Minibinder variants against a HypC/HybG/HupF family chaperone

The target is a HypC/HybG/HupF family hydrogenase formation chaperone from the TACK group.

Target sequence: MCWGVPGKVVKVEGYSAIVDFGGGSKREVLLVVDDVKEGDFVVVHAGAAIEKIGRDELEELMGYYVEMADDPETKERIKEVMKEWLER

Starting binder sequence: SMEALLRQIGRGILRAVARAKSIDMATRVYNMGISVVNNVAAENAGSPRIKKLAREIKAQILRAYEKRLRELQ

Here is the predicted structure of the unmutated complex.
């Protein structure tokens, strides 16, 4: 199964969106799914938002990335991003 | 599967190209779309099947782009 990287949609520009990947890391991605709105969470692969995800799925996916991280600092950064996105 | 993902990406790009309301917008979508397909192909360099599919999808995107440019002139 190919997992993409989760992100929070900051701005939508029709065919593309600016996505925050945590810690202020923002990139423009192509939208290949419909009905993406500011504040939505998406999964990004190869520069395209391929799926909209809900809060439960976001939590599950980010938990997976915490488990995959090699070091405690990276785990803690991911957990902090989760808190920011899920509490706001 | 990666083939299914690449086909999904291709369909999304084709729709975005067809919906572009200006030549500038169509060109930006085209360039971003080709880059995405190239990234998938690079991630799967060991798969002749994925490489062939990527080439086919890029040809489809180019044709859709050329068509959209004609519509917008």
């Amino acid at each position: 199964m190919c997992w993409g990287v989760p992100g929070k949609v900051v701005k939508v520009e029709g065919y593309s969106a600016i996505v925050d990947f945590g810690g202020g890391s923002k990139r423009e991605v192509l939208l290949v799914v419909d009905d993406v709105k500011e504040g939505d969470f998406v999964v990004v692969h190869a520069g395209a938002a391929i799926e909209k995800i809900g809060r439960d799925e976001l939590e599950e996916l980010m938990g997976y990335y915490v488990e995959m991280a090699d070091d405690p600092e990276t785990k803690e950064r991911i957990k902090e991003v989760m808190k920011e996105w899920l509490e706001r | 599967s990666m083939e299914a993902l690449l086909r999904q990406i291709g369909r999304g790009i084709l729709r975005a190209v067809a919906r572009a309301k200006s030549i500038d917008m169509a060109t930006r979508v085209y360039n971003m779309g080709i880059s995405v397909v190239n990234n998938v192909a690079a991630e799967n360099a060991g798969s002749p099947r994925i490489k062939k599919l990527a080439r086919e999808i890029k040809a489809q995107i180019l044709r859709a782009y050329e068509k959209r440019l004609r519509e917008l002139q």

All structures and effects described here are computed predictions, and none has been checked by experiment.

The starting binder is the first reference, and the first variant made from it is L5K/R15S. In binder helix 1, L5 rests against target H45 and I50, while R15 hydrogen bonds to the backbone of target V32. Predicted affinity decreases sharply, and the binder can no longer be placed reliably. A charge in place of a packing leucine and the loss of arginine's reach are both plausible causes.

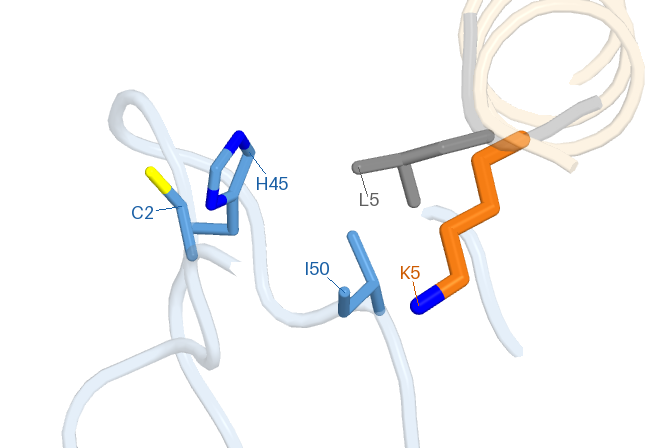
L5K beside target C2, H45 and I50, with the old side chain in gray, the new one in orange and target residues in blue. The close-ups each come from a single predicted structure, whose polar contacts are dashed; the text goes by what most predictions agree on, which may be fewer bonds.

I13T/R28Q changes one residue in each of the first two helices. Binder I13 lies against target L30, and binder R28 against target Y15. The modelled interaction gets much weaker, with no dependable arrangement of the two chains. Both new side chains are shorter, so they may cover these target residues less well.

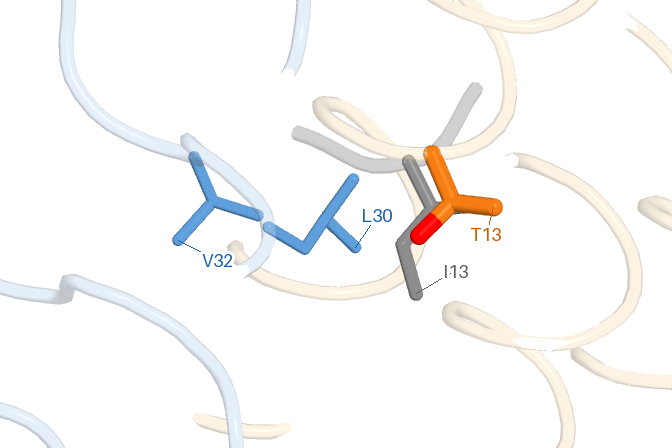
The I13T swap with target L30 and V32.

In R15M/M32N, the binder residues replaced are R15, bonded to the target V32 backbone, and M32, which stretches from helix 2 across target Y15, S16, E28, V29 and L30. Predicted binding is greatly reduced, and the position of the binder becomes uncertain. Methionine cannot donate arginine's hydrogen bond, and a short, polar asparagine probably cannot span the patch that M32 covers.

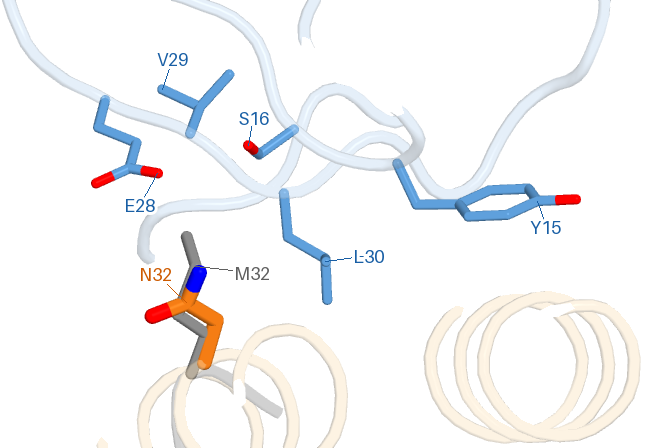
M32N among target Y15, S16, E28, V29 and L30.

G33L/V40N alters two helix 2 residues with only glancing contacts, G33 near target L30 and V40 near target H45 and A46. The result is a large decrease in predicted affinity and no trustworthy complex. There may be no room for leucine where glycine sits, or the polar amide may be a poor fit at position 40.

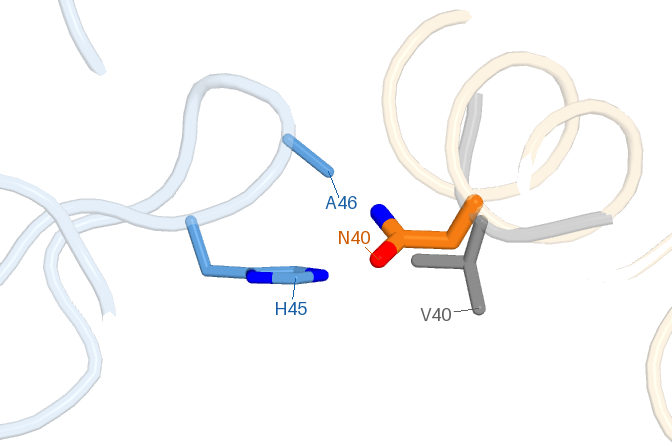
V40N near target H45 and A46, with the variant superimposed on the reference pose.

I13T/V36F involves two binder residues that both meet target L30, with V36 also sitting against target A46, G47 and A48. The modelled interaction becomes far weaker, and no clear binding mode emerges. Phenylalanine may be too bulky for so close an approach to the target, although I13T could account for the loss as well.

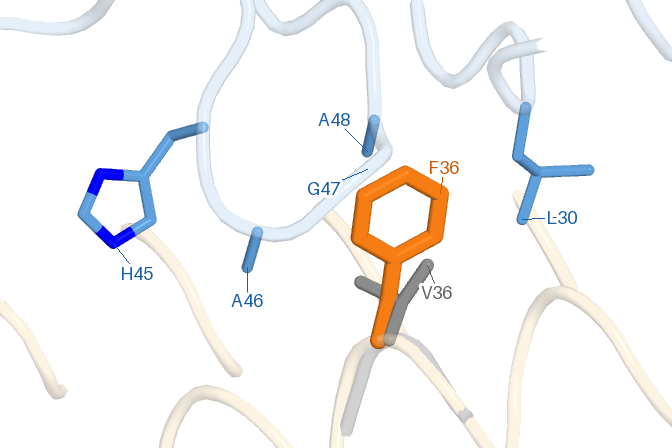
V36F overlaid on the reference pose, with target L30, H45, A46, G47 and A48.

I13Q/E43D replaces the binder isoleucine on target L30 and the helix 2 glutamate that hydrogen bonds to target H45. Predicted binding is strongly reduced, leaving the complex too uncertain to read contacts from. Glutamine brings a polar group to a hydrophobic contact, and aspartate may be too short to reach the histidine; either could be responsible.

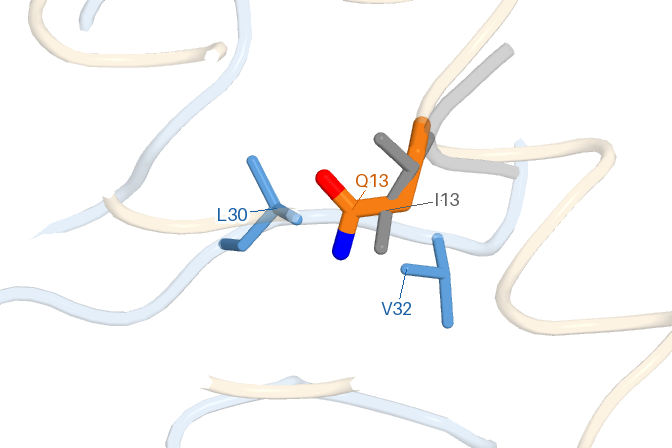
I13Q next to target L30 and V32.

L5Q/M32F combines a swap at binder L5, which contacts target H45 and I50, with one at binder M32, on the patch around target Y15 and L30. Predicted affinity decreases steeply, and the chains have no well-defined fit. Glutamine may lose leucine's hydrophobic packing, while a rigid ring may not follow the surface as a flexible methionine does.

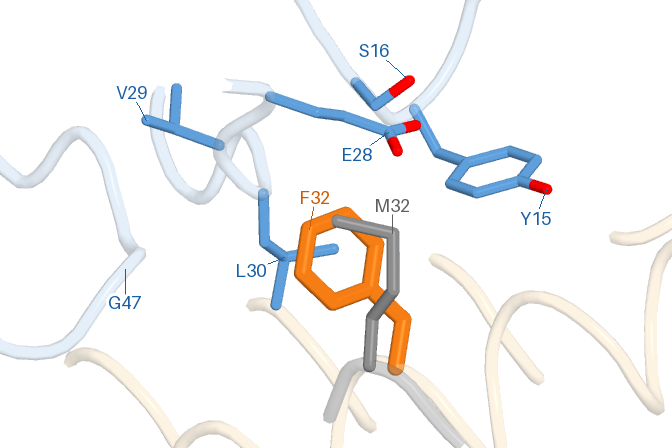
M32F with target Y15, S16, E28, V29, L30 and G47.

L5T changes only the binder leucine that lies on target H45 and I50. The modelled interaction gets weaker. T5 just grazes I50 and no longer reaches H45. This single swap shows that position 5 matters to the prediction. Taken with the lysine and glutamine variants, it suggests that the site prefers a sizeable nonpolar side chain.

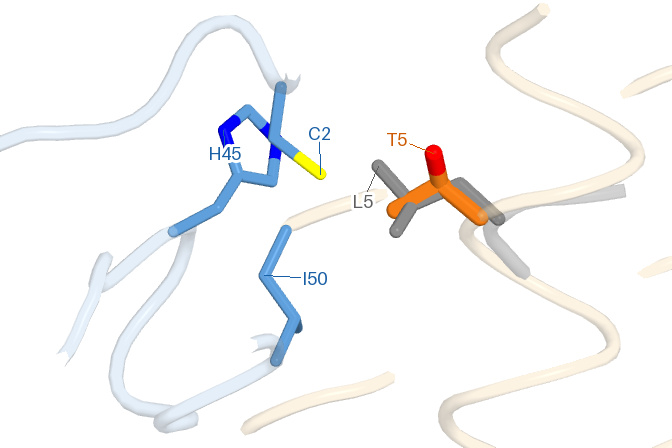
L5T alongside target C2, H45 and I50.

R28M/V29F swaps adjacent helix 2 residues that both lean on target Y15. Predicted binding is reduced by a wide margin, and no reliable placement is found. Both replacements are hydrophobic, so that property alone seems insufficient around the tyrosine. The phenylalanine may crowd it, or the arginine may supply something that methionine lacks.

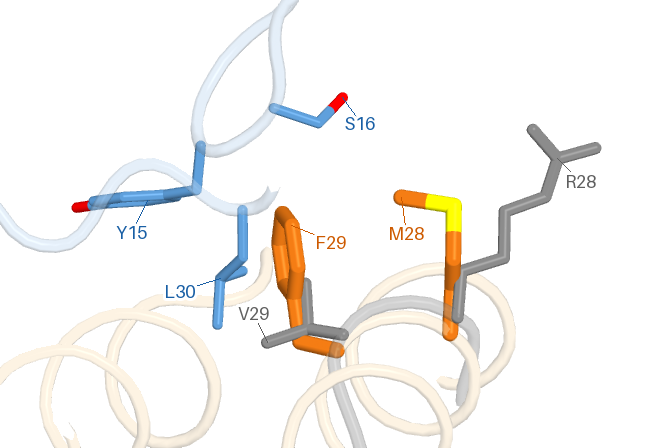
R28M and V29F with target Y15, S16 and L30.

G12I/M32Q adds a side chain at binder G12, which only brushes target V32, and replaces binder M32 over the target patch around Y15 and L30. There is a large decrease in predicted affinity, and the docking is unresolved. Isoleucine could push helix 1 away from the target, and glutamine, though close to methionine in length, is much more polar.

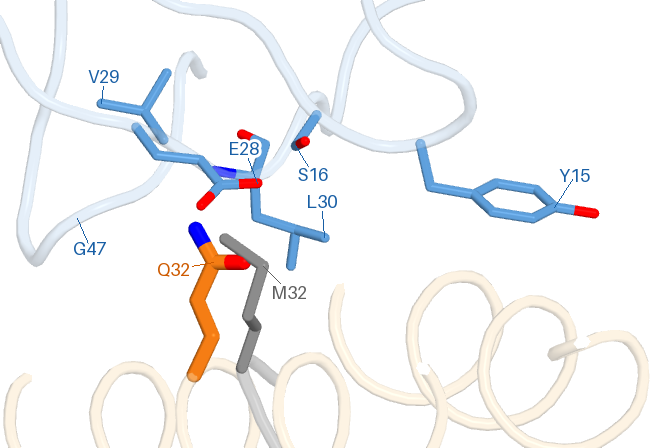
M32Q amid target Y15, S16, E28, V29, L30 and G47.

A16G/V40A shortens two binder residues in light contact with the target, A16 at Y15 and V40 at H45 and A46. Predicted binding is reduced. G16 has no consistent partner, and A40 keeps only a faint contact with A46. Nearby, binder E43 now packs against target H45, but binder N39 loses its hydrogen bond to the target A46 backbone. The smaller residues probably leave gaps, and glycine may also loosen the helix.

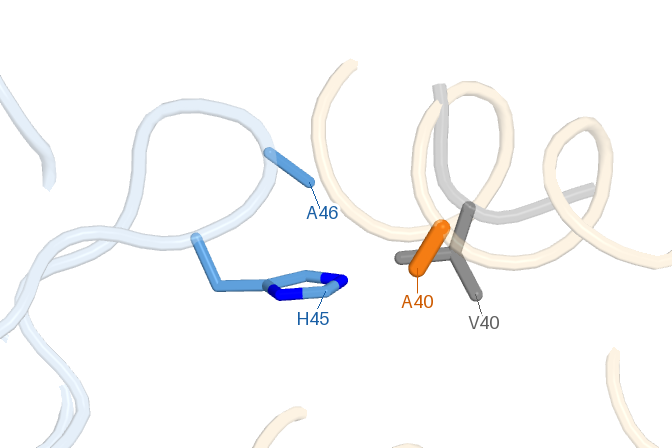
V40A beside target H45 and A46.

V36A trims the binder valine seated against target L30, A46, G47 and A48. With this one swap the modelled interaction gets much weaker, and the binder has no convincing position on the target. The two methyl groups removed probably fill a shallow hollow there that alanine leaves empty.

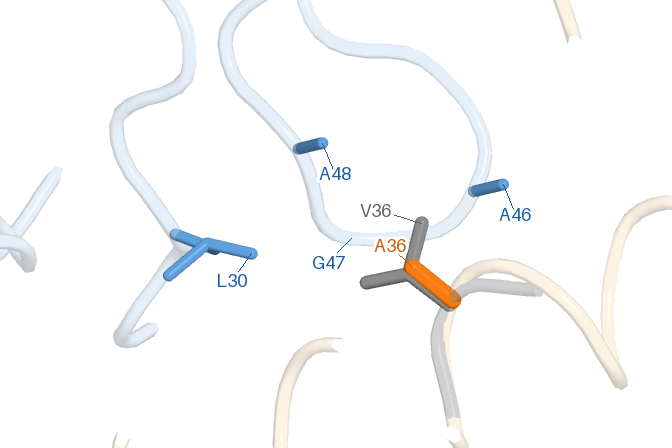
V36A facing target L30, A46, G47 and A48.

S35D places a negative charge on helix 2, at a serine with no persistent target contact. Predicted affinity increases. The aspartate has no regular partner on the target either, so the contacts do not explain the gain. S35D is carried forward, and this variant becomes the reference.

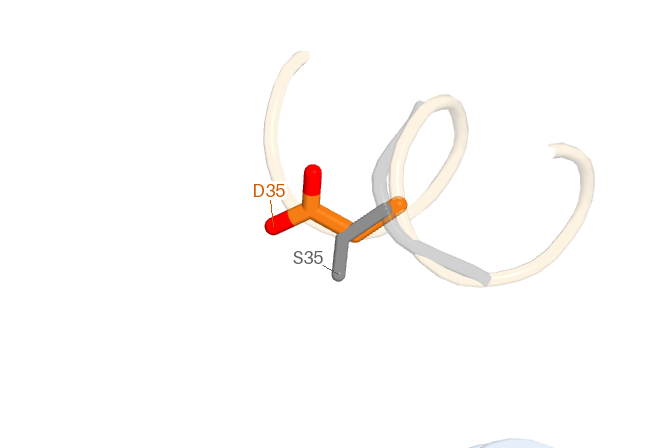
S35D, with no target residue near enough to be drawn.

V40F/E43M is built on the S35D reference, where binder V40 lightly touches target H45 and A46 and binder E43 hydrogen bonds to H45. The modelled interaction gets stronger. F40 and M43 both pack against H45 and A46, while the E43 hydrogen bond goes, as does the one from binder N39 to the A46 backbone. Broader nonpolar coverage apparently outweighs those bonds, though the share of each swap is unknown. Both are kept in the new reference.

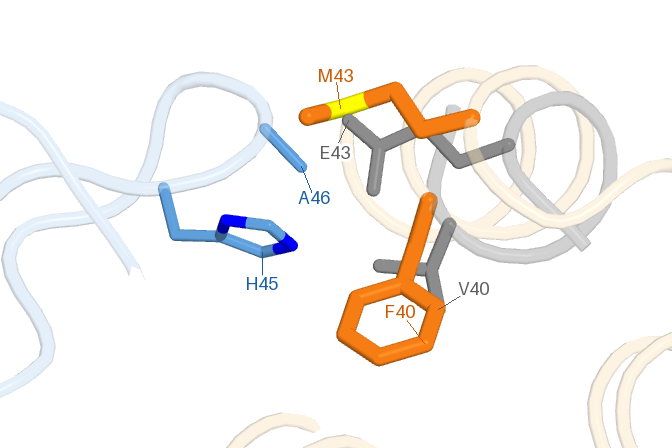
V40F and E43M with target H45 and A46.

V36T exchanges a methyl for a hydroxyl on the binder valine that contacts target L30, A46, G47 and A48. Predicted binding is greatly reduced. Of those partners, T36 retains only A46. Since threonine has nearly the shape of valine, the likely cause is polarity: a hydroxyl is costly to bury without a good hydrogen bond.

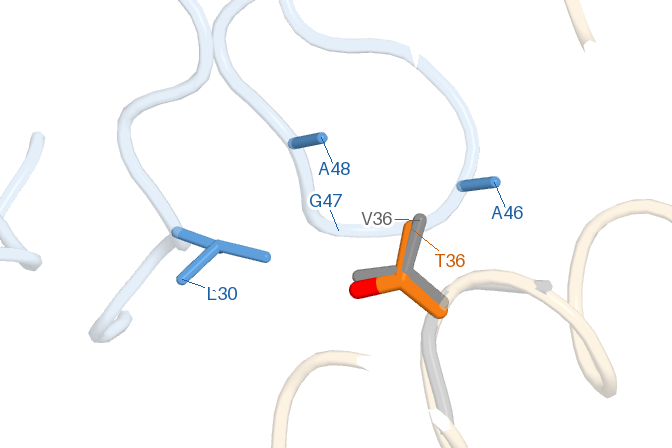
V36T against target L30, A46, G47 and A48.

M32Q/G33M/F40W makes three swaps along helix 2. In the reference, M32 covers target S16, E28 and L30, G33 skims target L30, and F40 lies on target H45 and A46. Predicted affinity decreases heavily, with no credible structure for the complex. Added polarity at 32, bulk at 33 or an oversized ring at 40 could each contribute.

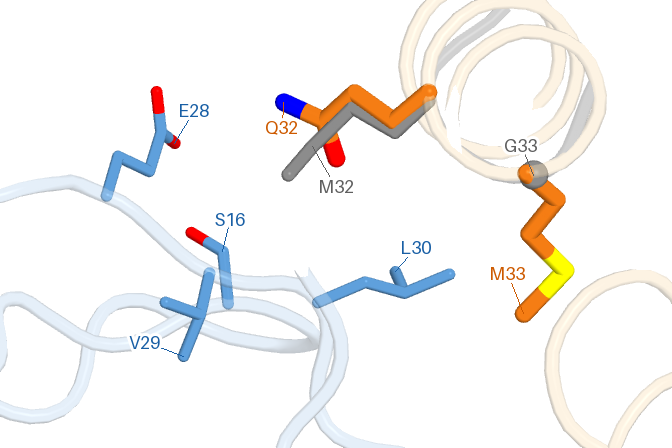
M32Q and G33M with target S16, E28, V29 and L30, the variant aligned to the reference pose.

A16L/V17I/A64S changes two residues in helix 1 and one in helix 3. In the current reference, binder A16 rests on target Y15, while binder V17 and A64 have no lasting contact with the target. Predicted binding is improved. L16 keeps Y15 and also reaches target L30, whereas I17 and S64 stay out of the interface. The extra hydrophobic packing is a plausible reason, but effects of the other two swaps on the binder's fold cannot be excluded. All three pass into the reference.

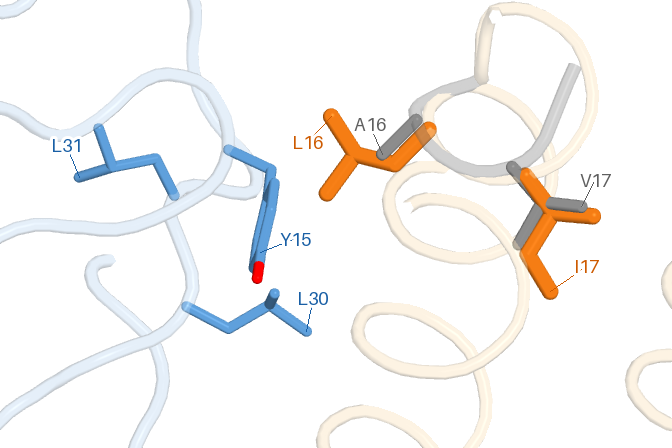
A16L and V17I near target Y15, L30 and L31.

M2I/M32I replaces two binder methionines. In this reference, M2 at the start of helix 1 contacts target W3, and M32 spans target Y15, S16, E28 and L30. The modelled interaction becomes far weaker. I2 makes no sustained contact, and I32 holds on to L30 alone. Isoleucine is still hydrophobic, so its shorter reach and branching close to the backbone are the likely problem at one or both sites.

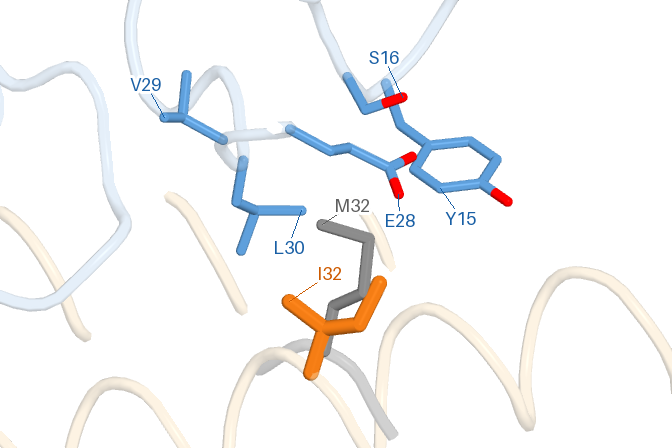
M32I with target Y15, S16, E28, V29 and L30.

The best design overall carries A16L/V17I/S35D/V40F/E43M/A64S, and its predicted binding is greatly improved over the starting binder.

Final binder sequence: SMEALLRQIGRGILRLIARAKSIDMATRVYNMGIDVVNNFAAMNAGSPRIKKLAREIKAQILRSYEKRLRELQ

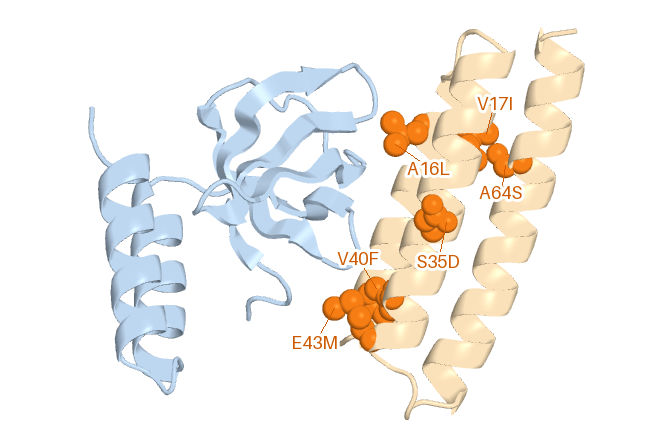
The whole final complex, with the target in pale blue, the binder in pale orange and side chains that differ from the start as orange spheres.

For this target, the predictions favor a closely fitted, mostly nonpolar face formed by two helices. At its center, binder I13, L16, M32 and V36 gather around target L30, with V36 also fitting against target A46, G47 and A48. The evidence is clearest for valine at 36, where both a smaller and a more polar side chain greatly reduce predicted binding. A long, flexible methionine appears to suit 32 and a hydrophobic residue 13, although both are only changed alongside other positions.

Around that center, the predictions favor leucine at binder position 5, against target W3, H45 and I50, supported by binder M2 on W3 and I9 on I50. They also favor the large nonpolar binder pair F40 and M43 over target H45 and A46, while binder L16, M25, R28 and V29 surround target Y15. The final model has a hydrogen bond from binder Q8 to the target I50 backbone and a salt bridge from binder R19 to target D34, neither tested by a swap. Aspartate is preferred to serine at binder position 35 without an evident contact. The changes to avoid are those that shorten the packing residues or make them polar and, less certainly because the evidence comes from combined swaps, those that add bulk at binder G12, V29, G33 or V36.